User: The target is a ribosome-associated protein from the Terrabacteria group, possibly a single domain of it, and the binder is an antibody Fv.

Target sequence: MQEIRIHTEYIKLTQFLKWANIAATGSEANQMIRSGMVKVNGQVELRRGRKLYPGDCVEVKGAGLYCVIGGGSAEGASEGIDPEQLQKLPES

Starting Fv: VH: QVQLQQSGPRLVRPSQTLSLTCAISGDSVSATLSYWSWIRQSPSRGLEWLGRTFYTTEWQNDYAVSVKSRITVNPDTSRNQFTLQLNSVTPEDTALYYCARGFIKDESDHEEDFEYWGQGTLVTVSS VL: QSALTQPASVSGSPGQSITISCTGTSSDVRNEDEVNWYQQHPDKAPKVLLYEASKRASGVSSRFSGSKSGNTASLTISGLQAEDQADYHCSSYTNSGQLVFGGGTKLTVL

What does the site look like?

Expert: It is mostly loop, running from target Asn41 to Lys51, with helical Arg34 and Ser35 alongside. That stretch offers hydrophobic Val44 and Leu46 next to basic Arg47, Arg48 and Arg50. All structures and outcomes here are computed predictions, not laboratory measurements. Numbering is sequential along each chain and follows no antibody scheme.

User: With the starting design as the reference, what does heavy-chain Q60H with light-chain S96N do?

Expert: Heavy-chain Gln60 rests on target Val44, and light-chain Ser96 grazes target Gln43 and Arg50. The modelled interface is about as good as before, so the reference stays. The histidine keeps the Val44 contact and the asparagine only brushes target Asn41 and Gln43, which may explain the tie.

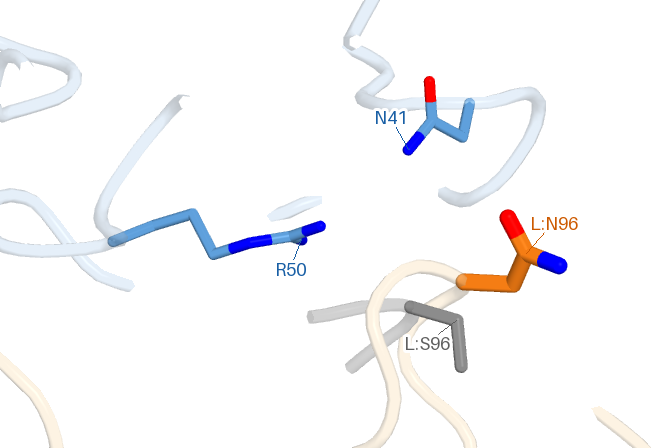
Light-chain S96N is shown with the old side chain gray, the new one orange, and target Asn41 and Arg50 blue. Each close-up shows one of several predicted models, with close polar atoms joined by dashes; some don't hold up in repeat predictions, and the text doesn't count them.

User: What about light-chain Y93F?

Expert: Light-chain Tyr93, in CDR-L3, lies against target Arg47. The edit is predicted to destabilize the complex. The variant cannot be placed reliably on the target, so contacts offer no explanation, although the hydroxyl is the only group removed.

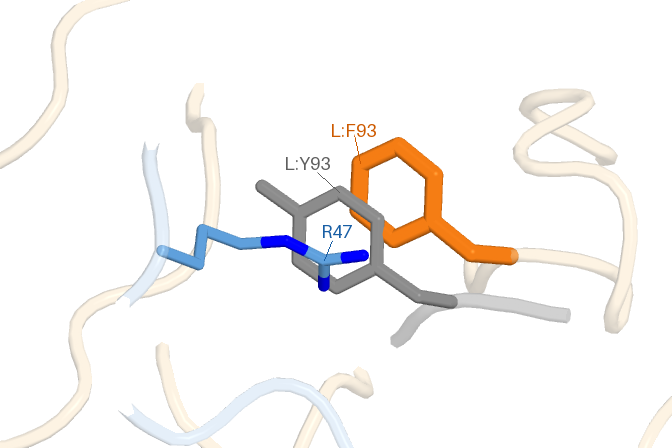
Light-chain Y93F is shown with target Arg47.

User: And heavy-chain H110Y?

Expert: Heavy-chain His110, in CDR-H3, touches target Gly49 and hydrogen-bonds to its backbone. Predicted stability hardly changes, and the edit is not kept. Tyrosine retains the contact without the hydrogen bond, suggesting that this bond contributes little.

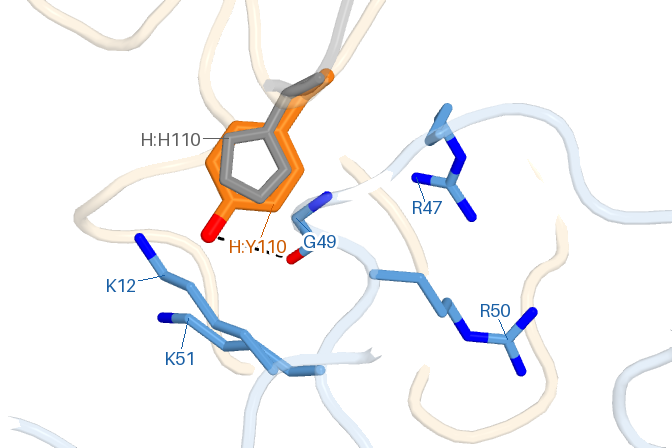
Heavy-chain H110Y appears among target Lys12, Arg47, Gly49, Arg50 and Lys51.

User: How does heavy-chain Q60H/E111H fare?

Expert: Heavy-chain Gln60 sits on target Val44, while heavy-chain Glu111, in CDR-H3, has no lasting target contact. The modelled interface improves greatly, and this variant becomes the reference. Heavy-chain His60 still meets Val44, and heavy-chain His111 lies against target Arg47 and hydrogen-bonds to it, while light-chain Tyr93 loses its contact there. Since Q60H appeared in a neutral variant earlier, E111H is the likelier contributor, though neither is tested alone.

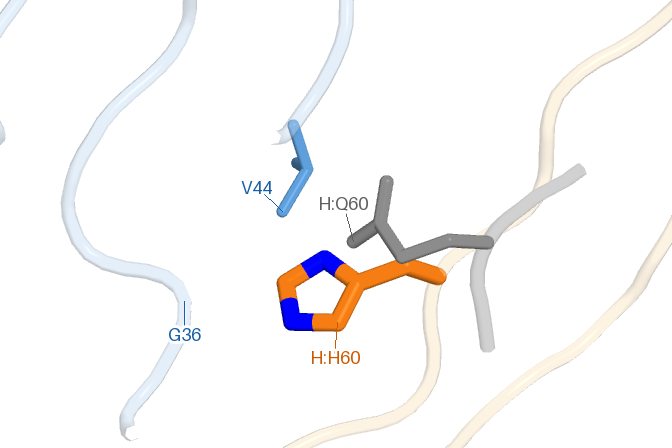
Heavy-chain Q60H is shown beside target Gly36 and Val44.

User: What happens with light-chain G97L?

Expert: Light-chain Gly97, in CDR-L3, hydrogen-bonds through its backbone to target Gln43. Leucine is predicted to stabilize the complex and is carried forward. The hydrogen bond gives way to packing against target Gln43 and Glu45, whose methylene groups probably give leucine a surface that glycine cannot cover.

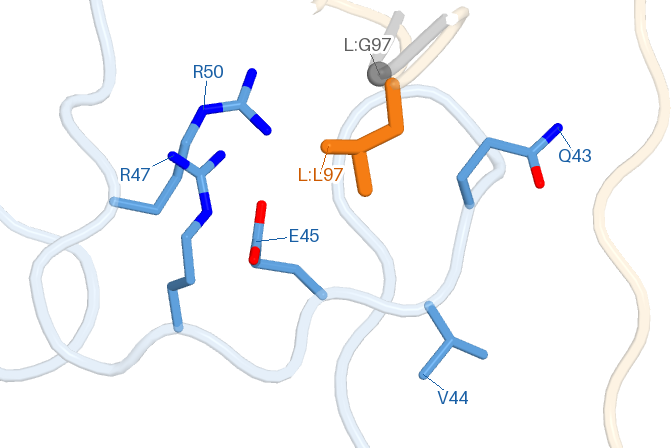
Light-chain G97L appears with target Gln43, Val44, Glu45, Arg47 and Arg50.

User: And light-chain E34G?

Expert: Light-chain Glu34, in CDR-L1, leans on target Arg47 and forms a salt bridge with it. The modelled interface holds roughly steady, and the reference stays. Glycine makes no persistent contact, so the bridge seems dispensable here, perhaps because its attraction barely repays the cost of stripping water from the charges.

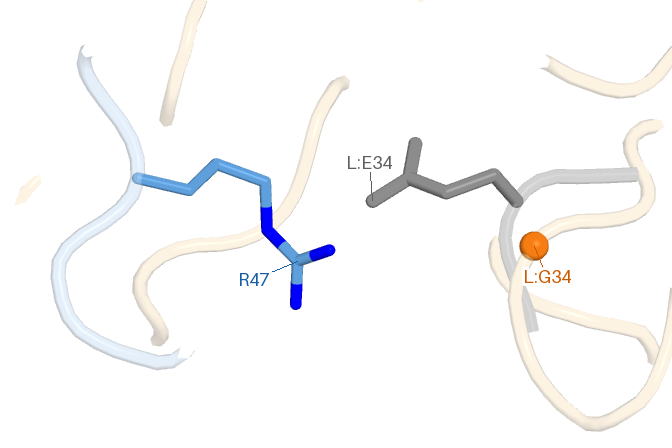
Light-chain E34G is drawn next to target Arg47.

User: What does heavy-chain I104D/D106T do?

Expert: In CDR-H3, heavy-chain Ile104 nestles against target Leu46 and Arg47, and heavy-chain Asp106 forms salt bridges with target Arg34 and Arg48. The pair is predicted to destabilize the complex severely, and no dependable pose emerges. Putting a charge beside a leucine and removing an acid from the arginines could both be costly, but their effects cannot be separated.

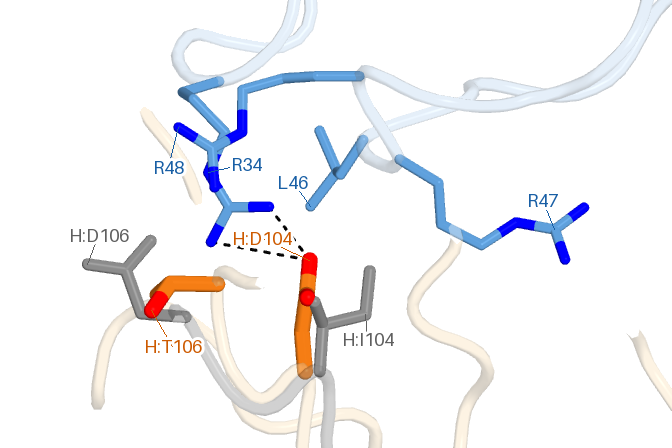
Heavy-chain I104D/D106T is shown with target Arg34, Leu46, Arg47 and Arg48.

User: How about heavy-chain H110D with light-chain S96N?

Expert: Heavy-chain His110 now only skims target Arg47, as light-chain Ser96 does target Asn41 and Gln43. The modelled interface improves, and both edits enter the reference. The new side chains remain peripheral, but light-chain Glu52 gains a salt bridge to target Arg47, and the backbones of heavy-chain Glu107 and Asp109 bond to target Arg48 and Arg47, respectively. Some contacts disappear, including the bridge from heavy-chain Asp106 to Arg48. Extra negative charge may settle CDR-H3 against this basic patch, although neither edit is isolated.

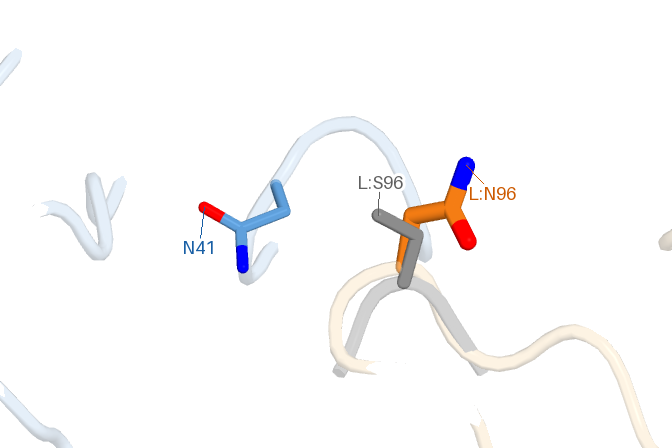
Light-chain S96N appears beside target Asn41.

User: What comes of light-chain N95Y/L97Q?

Expert: The backbone of light-chain Asn95 bonds to target Asn41 and Arg50, and light-chain Leu97 rests on target Gln43. Predicted stability is much the same, so neither edit is kept. Tyrosine preserves the backbone bonds and presses on Asn41, while glutamine adds hydrogen bonds to target Glu45 and the Val44 backbone. These polar contacts may merely replace bonds to water.

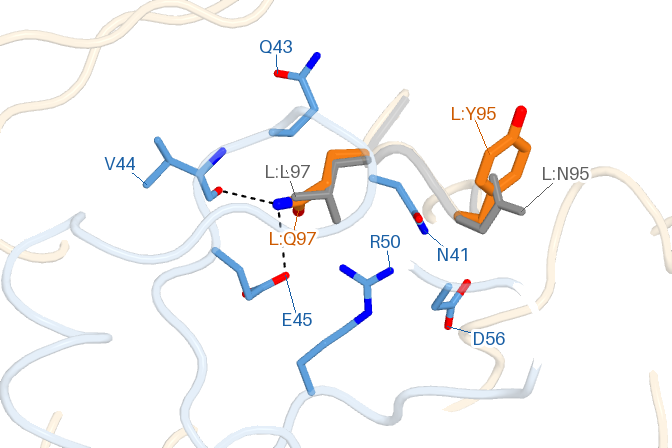
Light-chain N95Y/L97Q is shown with target Asn41, Gln43, Val44, Glu45, Arg50 and Asp56.

User: And heavy-chain D106G with light-chain R30T?

Expert: Heavy-chain Asp106 pairs with target Arg34, and its backbone bonds to target Arg34 and Arg48. Light-chain Arg30 sits near the like charge of target Arg50. The modelled interface deteriorates sharply. Glycine keeps the backbone bonds but loses the salt bridge, threonine has no steady contact, and target Arg47 loses its bonds to light-chain Glu52 and the heavy-chain Asp109 backbone. Losing the acid or loosening CDR-H3 plausibly outweighs any relief from repulsion, though either edit could contribute.

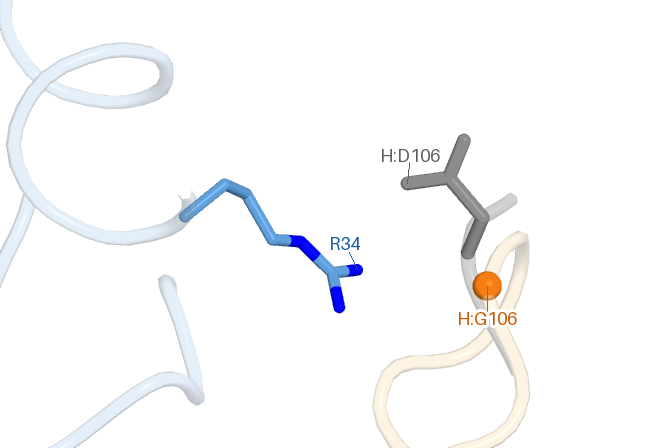
Heavy-chain D106G is drawn with target Arg34.

User: What about heavy-chain I104V?

Expert: Heavy-chain Ile104 contacts target Leu46 and Arg47. Valine is predicted to destabilize the complex greatly. One carbon smaller, it reaches Arg47 but no longer Leu46, and bonds elsewhere to target Arg47 and Arg50 vanish. Isoleucine therefore seems to be a hydrophobic anchor that positions the surrounding polar contacts, which also fits the I104D/D106T result.

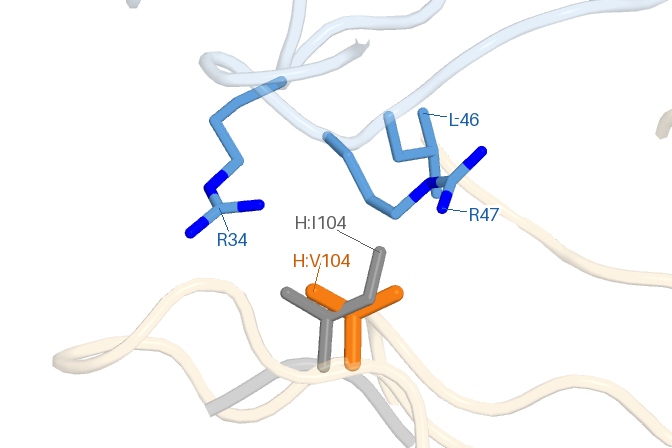
Heavy-chain I104V appears with target Arg34, Leu46 and Arg47.

User: How does heavy-chain E58G with light-chain L97R fare?

Expert: Heavy-chain Glu58, in CDR-H2, grazes target Lys61, and light-chain Leu97 lies on target Gln43. Here the modelled interface deteriorates. Glycine loses touch with the target, while arginine keeps the Gln43 contact and bridges to target Glu45 but approaches target Arg50. That repulsion, or a more flexible CDR-H2, may be responsible.

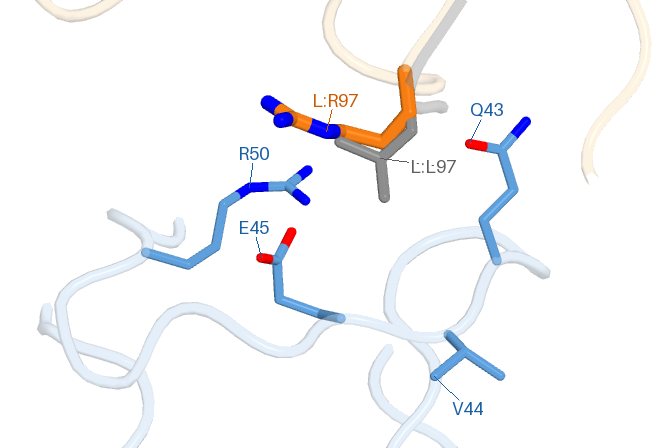
Light-chain L97R is shown among target Gln43, Val44, Glu45 and Arg50.

User: And heavy-chain L33W/T57L?

Expert: Heavy-chain Leu33, in CDR-H1, sits against target Arg34, and heavy-chain Thr57, in CDR-H2, brushes target Ser35. Together the edits are predicted to destabilize the complex strongly. Both new side chains pack against those same partners, but CDR-H3 loses backbone bonds to target Arg47 and Arg48 while gaining one to Arg34. Added bulk at the target helix may disturb how that loop sits.

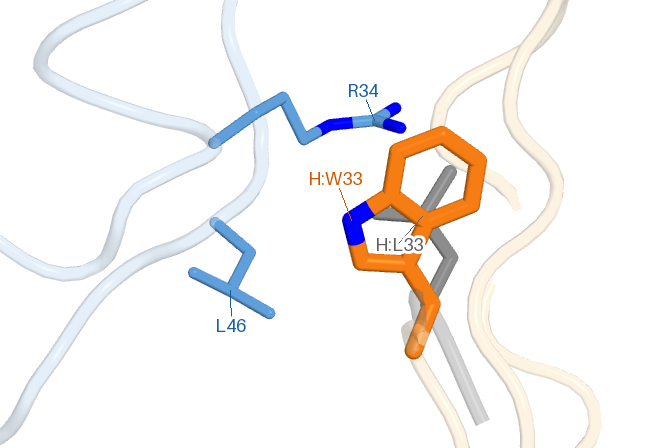
Heavy-chain L33W is drawn beside target Arg34 and Leu46.

User: What does heavy-chain R52G with light-chain N95Y do?

Expert: Heavy-chain Arg52, in CDR-H2, just reaches target Val44, and light-chain Asn95 bonds through its backbone to target Asn41 and Arg50. The modelled interface deteriorates badly, with no trustworthy pose to inspect. Because N95Y was tolerated alongside L97Q, suspicion falls on R52G, which may remove support within the antibody itself, but this remains an inference.

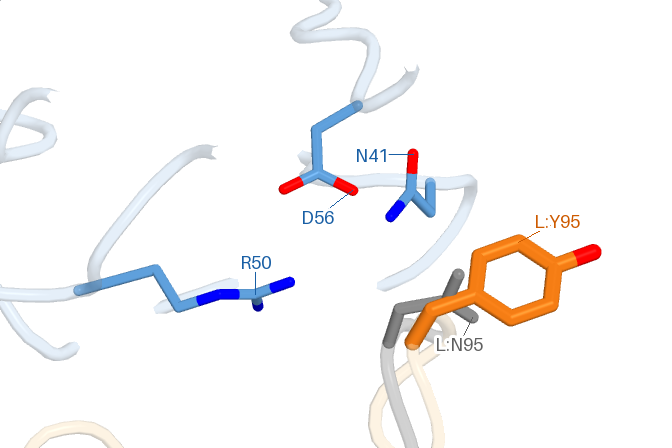
Light-chain N95Y is laid onto the reference pose, with target Asn41, Arg50 and Asp56.

User: What happens with heavy-chain D106N/D109L?

Expert: Both aspartates form salt bridges with target Arg34. Heavy-chain Asp109 also lies against target Arg47 and Arg48 and hydrogen-bonds to the backbone of target Arg48 and Gly49. These edits are predicted to destabilize the complex by a wide margin. The salt bridges go, the pose shifts, and leucine settles against target Asn30, Ile33, Arg34 and Arg48, while heavy-chain Tyr35 and Thr56 leave target Leu46. The acids probably help hold the antibody in register.

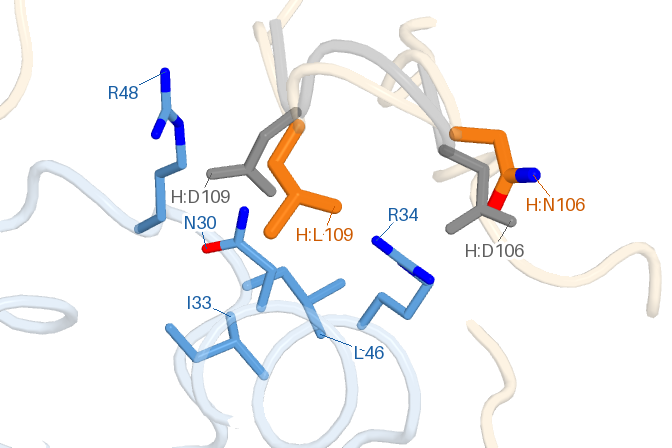
Heavy-chain D106N/D109L is shown with the old binder laid onto the new pose, near target Asn30, Ile33, Arg34, Leu46 and Arg48.

User: And light-chain E34V/N96Q?

Expert: Light-chain Glu34 bridges to target Arg47, and light-chain Asn96 skims target Asn41 and Gln43. The modelled interface neither improves nor deteriorates appreciably, and the reference stands. Both replacements touch those partners only lightly. As with E34G, this salt bridge appears expendable.

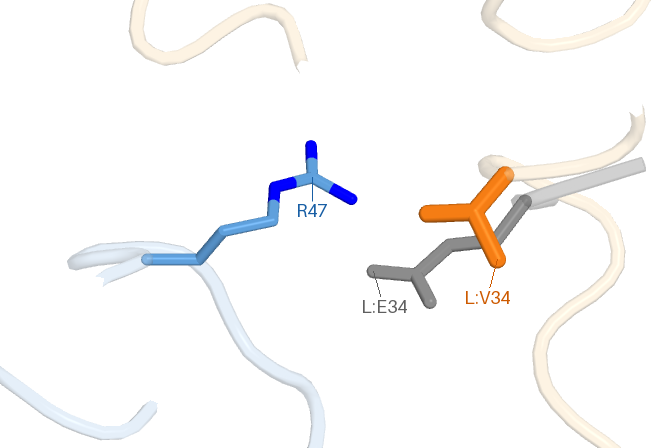
Light-chain E34V appears next to target Arg47.

User: Which design is best overall?

Expert: It is the variant carrying heavy-chain Q60H/H110D/E111H and light-chain S96N/G97L. Its modelled interface improves greatly on the start and is predicted with confidence.

Its sequence: VH: QVQLQQSGPRLVRPSQTLSLTCAISGDSVSATLSYWSWIRQSPSRGLEWLGRTFYTTEWHNDYAVSVKSRITVNPDTSRNQFTLQLNSVTPEDTALYYCARGFIKDESDDHEDFEYWGQGTLVTVSS VL: QSALTQPASVSGSPGQSITISCTGTSSDVRNEDEVNWYQQHPDKAPKVLLYEASKRASGVSSRFSGSKSGNTASLTISGLQAEDQADYHCSSYTNNLQLVFGGGTKLTVL

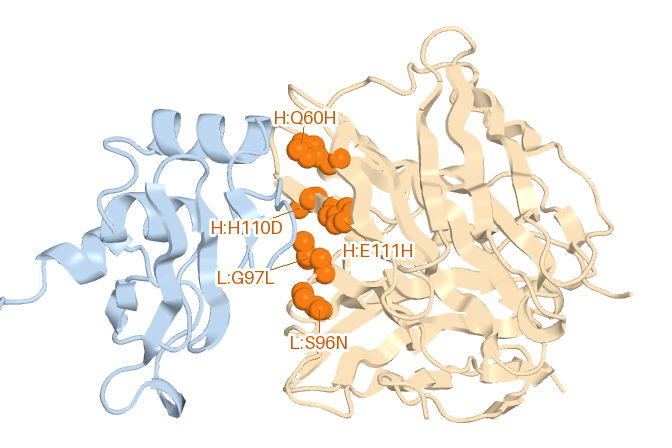
The whole final complex is shown with the target pale blue, the binder pale orange, and side chains that differ from the start as orange spheres.

User: What does this target want from a binder?

Expert: The predictions favor an acidic CDR-H3 with a well-fitted hydrophobic anchor. The clearest evidence is for isoleucine at heavy-chain 104, against target Leu46 and Arg47. Paired edits support aspartates at heavy-chain 106 and 109, facing target Arg34 and the Arg47 to Gly49 loop, along with aspartate at heavy-chain 110 and histidine at heavy-chain 111. Around them, heavy-chain Tyr35, Phe54 and His60 cover target Val44 and Leu46. Light-chain 97 favors leucine over glycine against target Gln43, and light-chain 93 favors tyrosine over phenylalanine, at least in the starting design. Light-chain 34 and 96 look tolerant.

The predictions argue against shortening or charging the anchor and against removing the acids at heavy-chain 106 and 109. Less certainly, they also disfavor extra bulk at the target helix, glycines at heavy-chain 52 and 58, and added positive charge near target Arg50.